The target is an anti-sigma factor antagonist from Bacteria candidate phyla.

Target sequence: MELQTVQTRGVTVVVLTGDLDLSAAEHIKHGLTGLILADCIEKGHSKVVVDLGAVPFIDSSGLAVLVAAMKQARATGGDLRLCALQDEVWSVLEMTGLTNHIVVHGDRQEALSSWE

Starting minibinder sequence: MFRDILKTLRLLIDAPDEEGEFEVYEARRGPFLDQGLSEEEVRQLFPRMIHFARVVKGILKDLNNN

Folding the sequences together gives this model.
């Protein structure tokens, strides 16, 4: 599991590569928490887009990480939003009802535009 | 098989207690056996699905309390 970041238009874009499962959960949680804290210190809020286009699988540990990070970003006055979900990952979020709580866009550009 | 897993997970998320989870197991084990899983494979699969469902229930409870 890899985590890469790009800053654009006041948004932190986090690109994840690989399975978002128990083995990756702690590493990704620490990465997201650190980015959100840095954004809050530097900008006064954290706006994060997590690009899941290279994530073929997610389990309950991965879902918990995304939700925890979303809550942290919202606590800063920002948000954490998702984009580019593969079909199986989308099905998991939809089935769990998390699509009612986490904002999801079709691609990165839609997600970035959502903060305009 | 992926669709059967999702349907079973949805039912487990909606189950109110351990009795409800057992009822889902009884109702949903058949489709997995029909797809070629052994009795032992089904017995190993369901605890994992139950665990997943319980984590999701906790997440949703936390989100709905805000």

All structures and changes in binding described here are computed predictions, and none has been checked by measurement.

## Candidate 1: L63F

The starting design serves as the reference, and L63F alters a leucine in its helix 3 that rests against target V67, K71 and H101. The edit is computed to be unfavorable and is dropped. The model cannot place the candidate on the target with confidence, perhaps because a rigid aromatic ring fits this site less well than the smaller leucine.

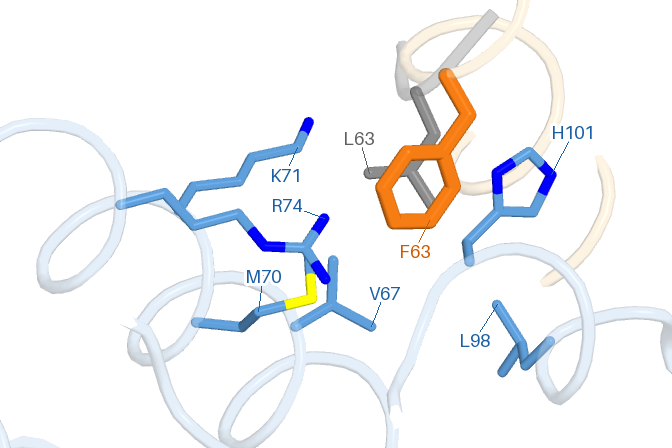
Binder edit L63F, with the old side chain in gray, the new one in orange, and target residues including V67, K71 and H101 in blue. Throughout, dashed lines are the polar contacts of just the one model drawn; the discussion ignores those that don't recur across predictions.

## Candidate 2: L6F and L9I

Both edits lie in binder helix 1, where L6 touches target V92 and M95, and L9 touches target M95. By the model, this candidate is less likely to bind than the reference. No reliable complex emerges. Since both positions remain hydrophobic, shape is a plausible cause, although the effects of the edits cannot be separated.

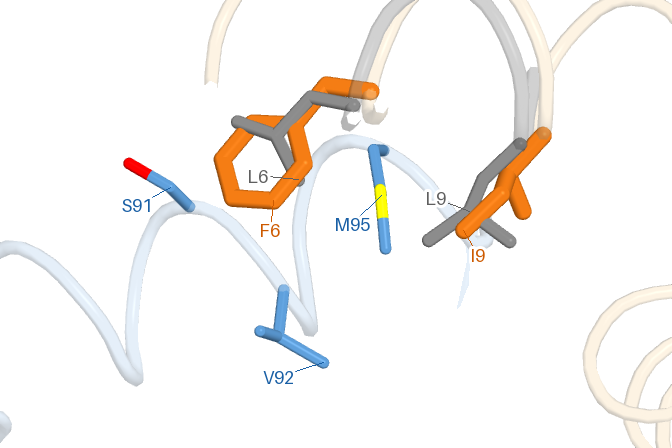
Binder edits L6F and L9I beside target S91, V92 and M95.

## Candidate 3: R10L and L63W

R10L replaces a helix 1 arginine that lies against target M95 and hydrogen bonds to its backbone, while L63W enlarges the leucine facing target V67, K71 and H101. The pair is computed to be strongly unfavorable, and the binder's placement becomes uncertain. A leucine side chain cannot donate a hydrogen bond, and tryptophan may crowd its site; either could contribute.

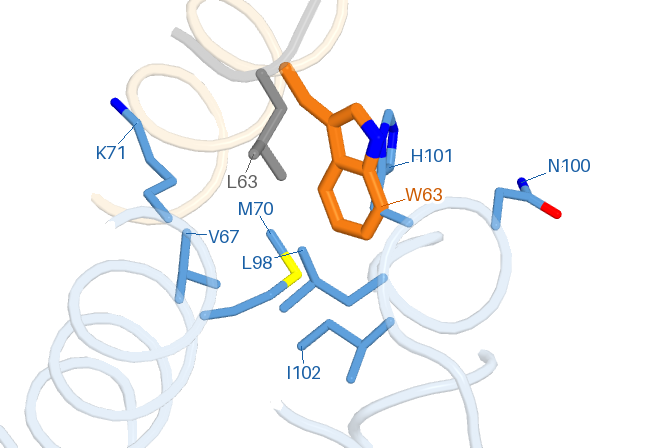
Binder edit L63W, overlaid on the reference pose, near target V67, M70, K71 and H101.

## Candidate 4: L6I

L6I exchanges the binder leucine that contacts target V92 and M95 for its isomer. The model rates the candidate less likely to bind and offers no dependable bound structure. Isoleucine branches closer to the backbone, so it may fail to fill the same space despite its equal size.

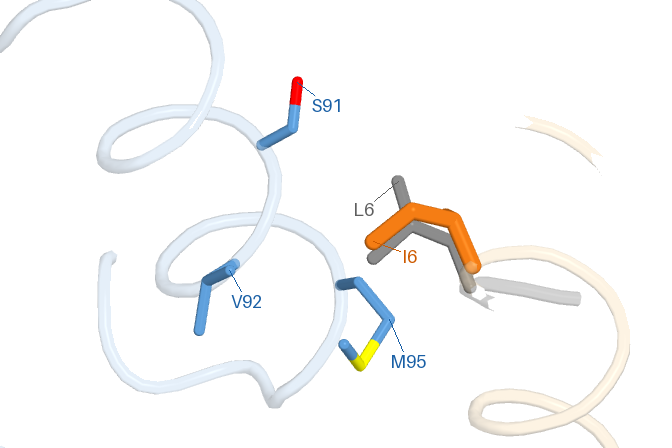
Binder edit L6I with target S91, V92 and M95.

## Candidate 5: F52I and V56Q

In binder helix 3, F52 spans target D59, S60, L63 and T96, and V56, a turn further along, also meets target T96. With F52I and V56Q together, the design is far less likely to bind, by the model, and its contacts cannot be assigned with confidence. Removing the broad ring may leave a gap, and glutamine may bring a polar amide into a nonpolar contact, but neither edit is tested alone.

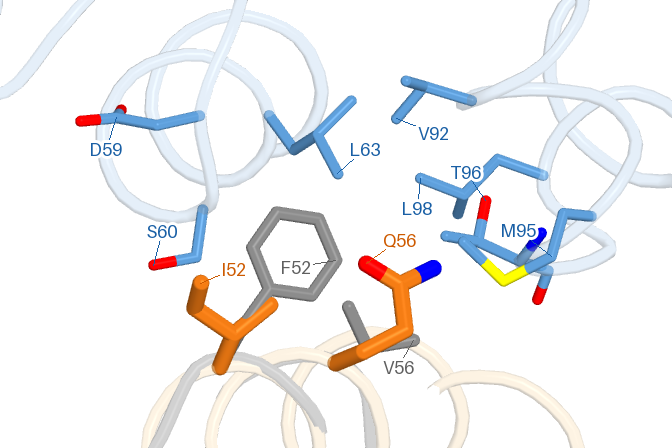
Binder edits F52I and V56Q, superimposed on the reference pose, with target residues including D59, S60, L63 and T96.

## Candidate 6: R10W

R10W puts tryptophan in place of the binder arginine that both touches target M95 and bonds to its backbone. This single edit is computed to be highly unfavorable. The model settles on no clear binding mode, which suggests that a large aromatic surface cannot stand in for arginine's flexible chain and hydrogen-bonding tip.

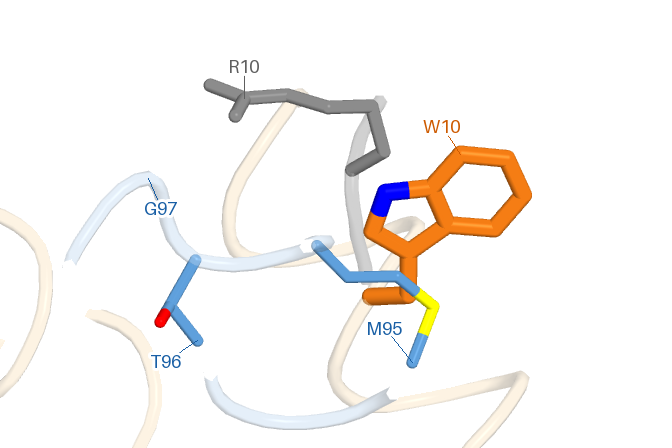
Binder edit R10W next to target M95, T96 and G97.

## Candidate 7: R3Q

R3Q removes a positive charge from binder helix 1, at a position with no lasting contact with the target. By the model, the candidate is far more likely to bind, and it becomes the reference. Binder Q3 makes no steady contact either, so the contacts do not explain the gain. One possibility is a more stable helix, since positive charge near a helix's amino terminus opposes its dipole.

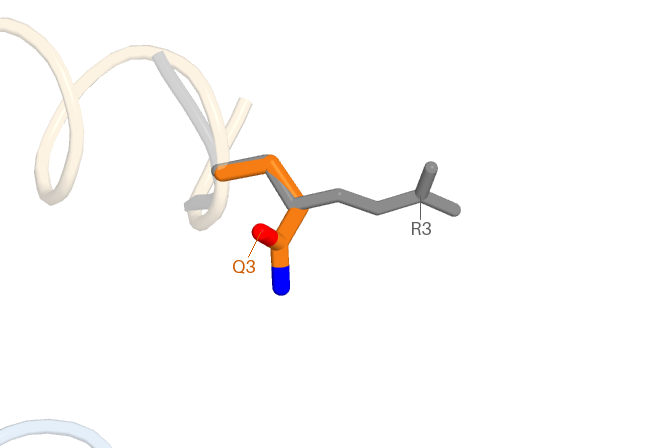
Binder edit R3Q, with no target residue near enough to be drawn.

## Candidate 8: L9Q and R48E

L9Q makes polar a helix 1 position that touches target M95, and R48E reverses a helix 3 charge that has no regular partner on the target. The combination is computed to be favorable, and both edits join R3Q in the reference. Binder Q9 still lies against target M95, while binder F52 now also reaches target V92 and M95. This wider packing may underlie the gain, as may the shift in charge, but neither edit can be credited individually.

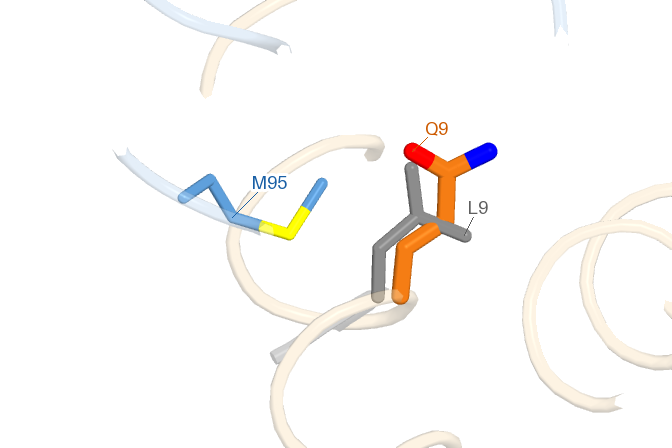
Binder edit L9Q beside target M95.

## Candidate 9: L6I

L6I is now applied to the updated reference, in which binder L6 still meets target V92 and M95. As before, the model finds the candidate less likely to bind, so leucine stays. Binder I6 keeps the contact with target M95 but loses target V92, supporting the inference that leucine's branching gives it the reach this site needs.

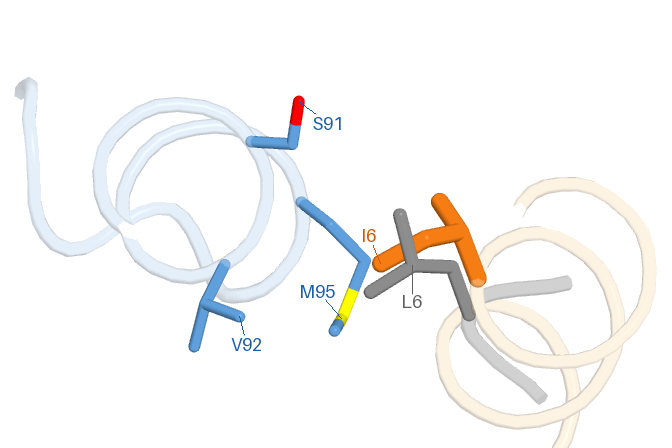
Binder edit L6I near target S91, V92 and M95.

## Candidate 10: R10Y and V56S

R10Y replaces the binder arginine bonded to the backbone of target M95, and V56S replaces the binder valine resting on target T96. Together they are computed to be very unfavorable, leaving no trustworthy pose. Tyrosine may be unable to reproduce the arginine's bond, and serine offers less nonpolar surface than valine, though the share of each is unknown.

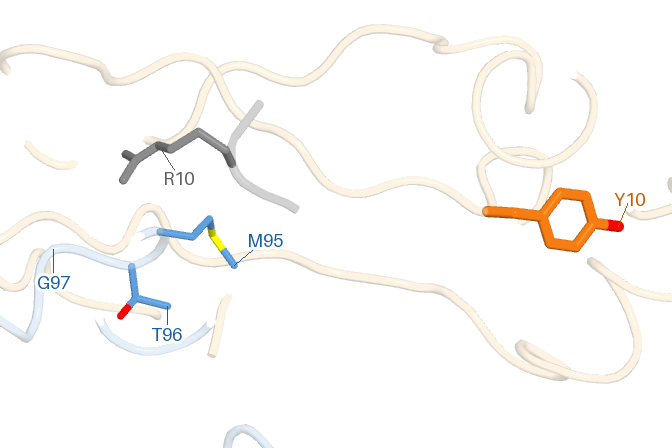
Binder edit R10Y, laid over the reference pose, with target M95, T96 and G97.

## Candidate 11: R29P and P47A

R29P adds a proline to binder helix 2, and P47A removes one from helix 3; neither original residue consistently touches the target. The resulting design is much less likely to bind, by the model, which cannot position it reliably. Direct contacts offer no explanation. Proline lacks the backbone amide hydrogen that helices rely on, so these edits may disturb the binder's own fold.

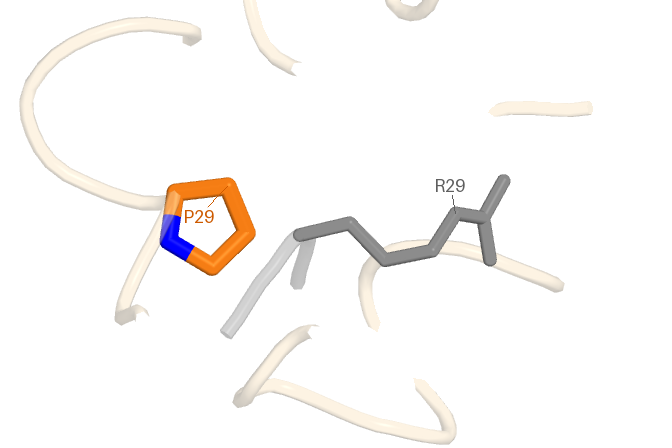
Binder edit R29P, overlaid on the reference pose, with no target residue close enough to show.

## Candidate 12: K61Y

K61Y substitutes tyrosine for a helix 3 lysine that has no persistent contact with the target. The edit is computed to be favorable and is carried forward in the reference with R3Q, L9Q and R48E. The tyrosine finds no steady target partner either, so any benefit is presumably indirect, through the binder's internal packing or its reduced positive charge.

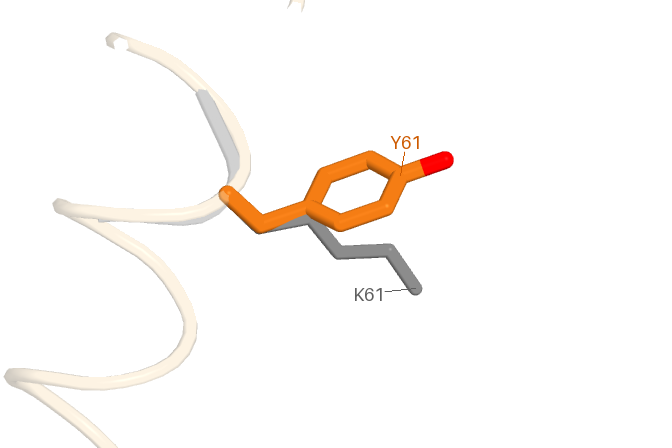
Binder edit K61Y, with no target residue within drawing range.

## Candidate 13: E23R

E23R turns a negative charge positive in binder helix 2, where the glutamate does not steadily engage the target. The model judges this candidate far less likely to bind and yields no convincing complex. The contacts do not account for this. Every retained candidate has shed positive charge and this one adds it, so electrostatics may matter, although disrupted interactions within the binder are equally plausible.

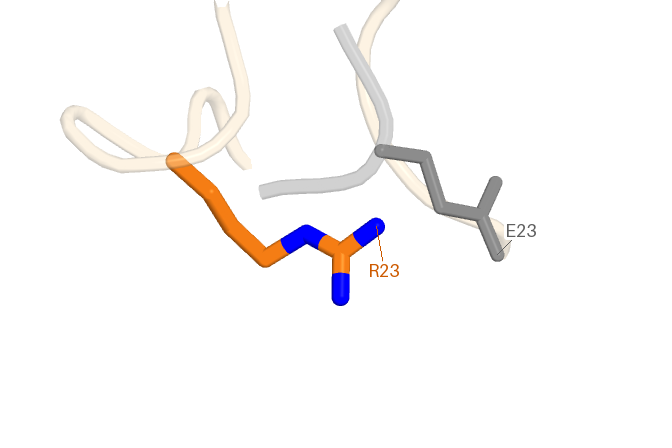
Binder edit R23 in place of E23 (E23R), superimposed on the reference pose, with no target residue near enough to appear.

## Candidate 14: P31V

P31V replaces a proline in binder helix 2 that lacks any sustained target contact. The edit is computed to be about neutral, and the reference is kept. The valine likewise has no steady partner, and although binder L6 gains a contact with target S91, that addition appears to count for little.

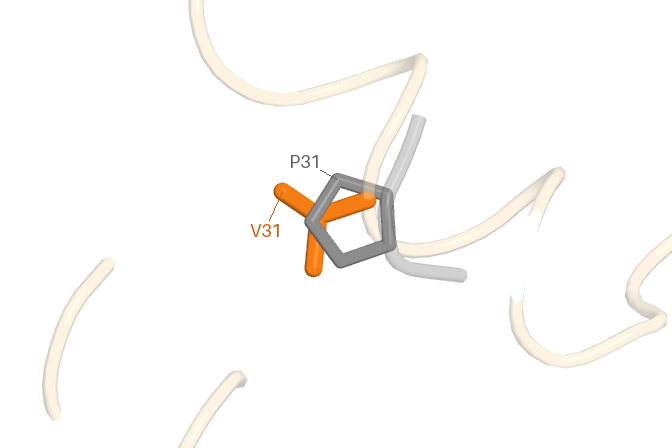
Binder edit P31V, with no target residue close enough to be included.

## Candidate 15: R10A

R10A trims to a methyl group the binder side chain that leans on target M95 and bonds to its backbone. By the model, binding is far less likely. Binder A10 still touches target M95, and binder L60 gains a contact with target L98, but the hydrogen bond is gone. Because alanine adds no bulk, the result points to the loss of arginine's interactions as a cost in itself.

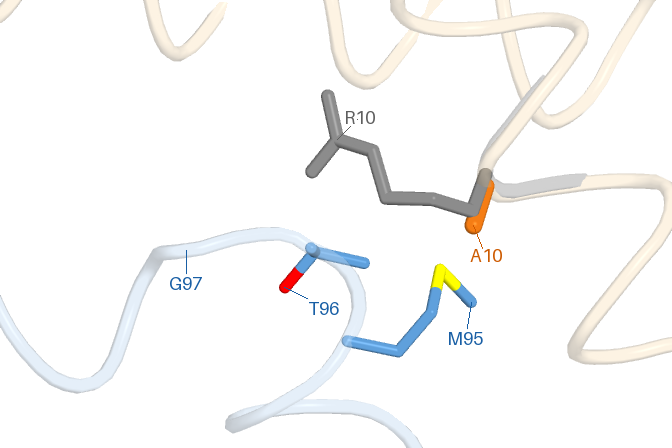
Binder edit R10A beside target M95, T96 and G97.

## Candidate 16: L60K

L60K introduces a charge in binder helix 3, where the leucine only grazes target T96, L98 and H101. It is computed to be strongly unfavorable. The lysine forms a hydrogen bond to the backbone of target T96, yet binder R10 loses its bond to target M95, binder N64 loses its bond to target H101, and binder F2 parts from target V92. Accommodating lysine seems to shift the interface at a cost greater than the new bond repays.

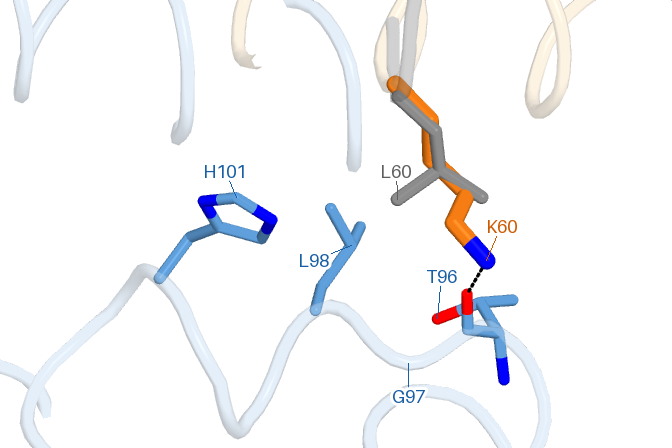
Binder edit L60K among target T96, G97, L98 and H101.

## Candidate 17: F2N

Near the start of binder helix 1, F2N replaces a ring that covers target E88, S91 and V92. This candidate is less likely to bind than the reference, according to the model. Asparagine holds none of those contacts, probably because it is too short and polar to lie across the target helix.

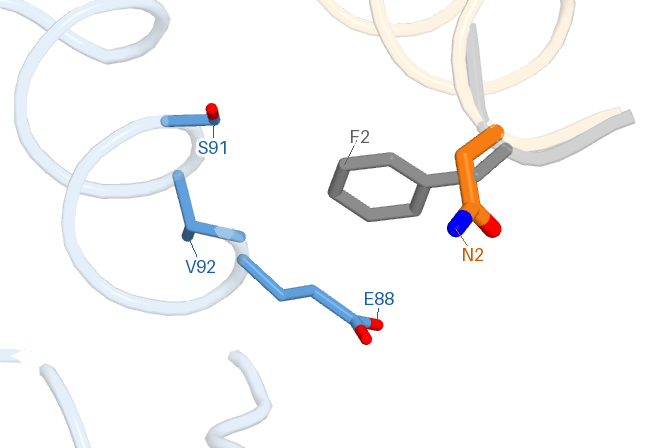
Binder edit F2N with target E88, S91 and V92.

## Candidate 18: R10S

R10S places a small hydroxyl side chain where the binder arginine contacts target M95 and its backbone. The edit is computed to be unfavorable and is not retained. Serine touches target M95 without forming the hydrogen bond, presumably for lack of reach. The penalty is milder than with alanine, a difference these contacts leave unexplained.

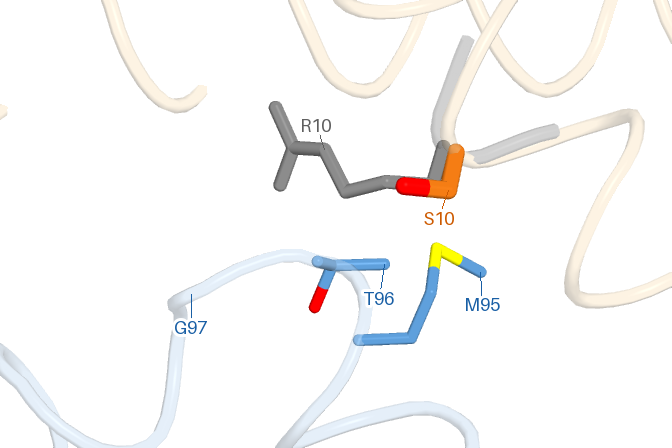
Binder edit R10S near target M95, T96 and G97.

## The final design and what the predictions favor

The best design overall is candidate 12, which carries R3Q, L9Q, R48E and K61Y. By the model it is far more likely to bind than the starting design, and its interface is predicted with confidence.

Final sequence: MFQDILKTQRLLIDAPDEEGEFEVYEARRGPFLDQGLSEEEVRQLFPEMIHFARVVKGILYDLNNN

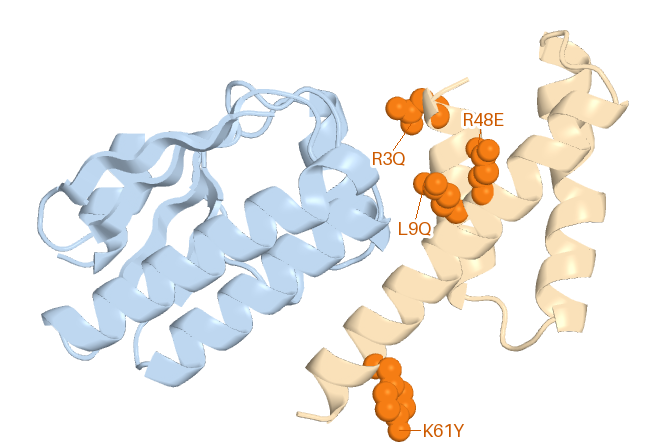
The whole final complex, with the target in pale blue, the binder in pale orange, and side chains that differ from the start as orange spheres.

The predictions favor a binder that lays helices 1 and 3 across a largely hydrophobic surface and secures them with polar bonds. In helix 1, they favor an aromatic F2 over target E88, S91 and V92, and leucine rather than isoleucine at position 6, against target V92 and M95. The best-supported preference is for arginine at position 10, which reaches the backbone of target M95; every candidate lacking it fares worse. Binder I13 meets target T96, and position 9 accepts glutamine, at least alongside R48E.

In helix 3, binder F52 bridges the target's D59, S60 and L63 on one side and its V92, M95 and T96 on the other. Aliphatic side chains extend the packing: binder V55 on target S60, binder V56 on target T96, binder I59 on target L63, A64 and V67, and binder L63 on target V67, K71 and H101. Binder D62 adds a salt bridge to target K71, and binder N64 a hydrogen bond to target H101. Several of these positions are never edited, and binder F52 and V56 only in combinations, so their preferences are less certain.

The predictions argue against aromatic bulk at binder position 63, a small polar residue at position 2, lysine at position 60, arginine at position 23, and the pairing of R29P with P47A. They favor preserving the main contacts while removing positive charge outside them, a feature shared by every improved candidate, although its mechanism remains an inference.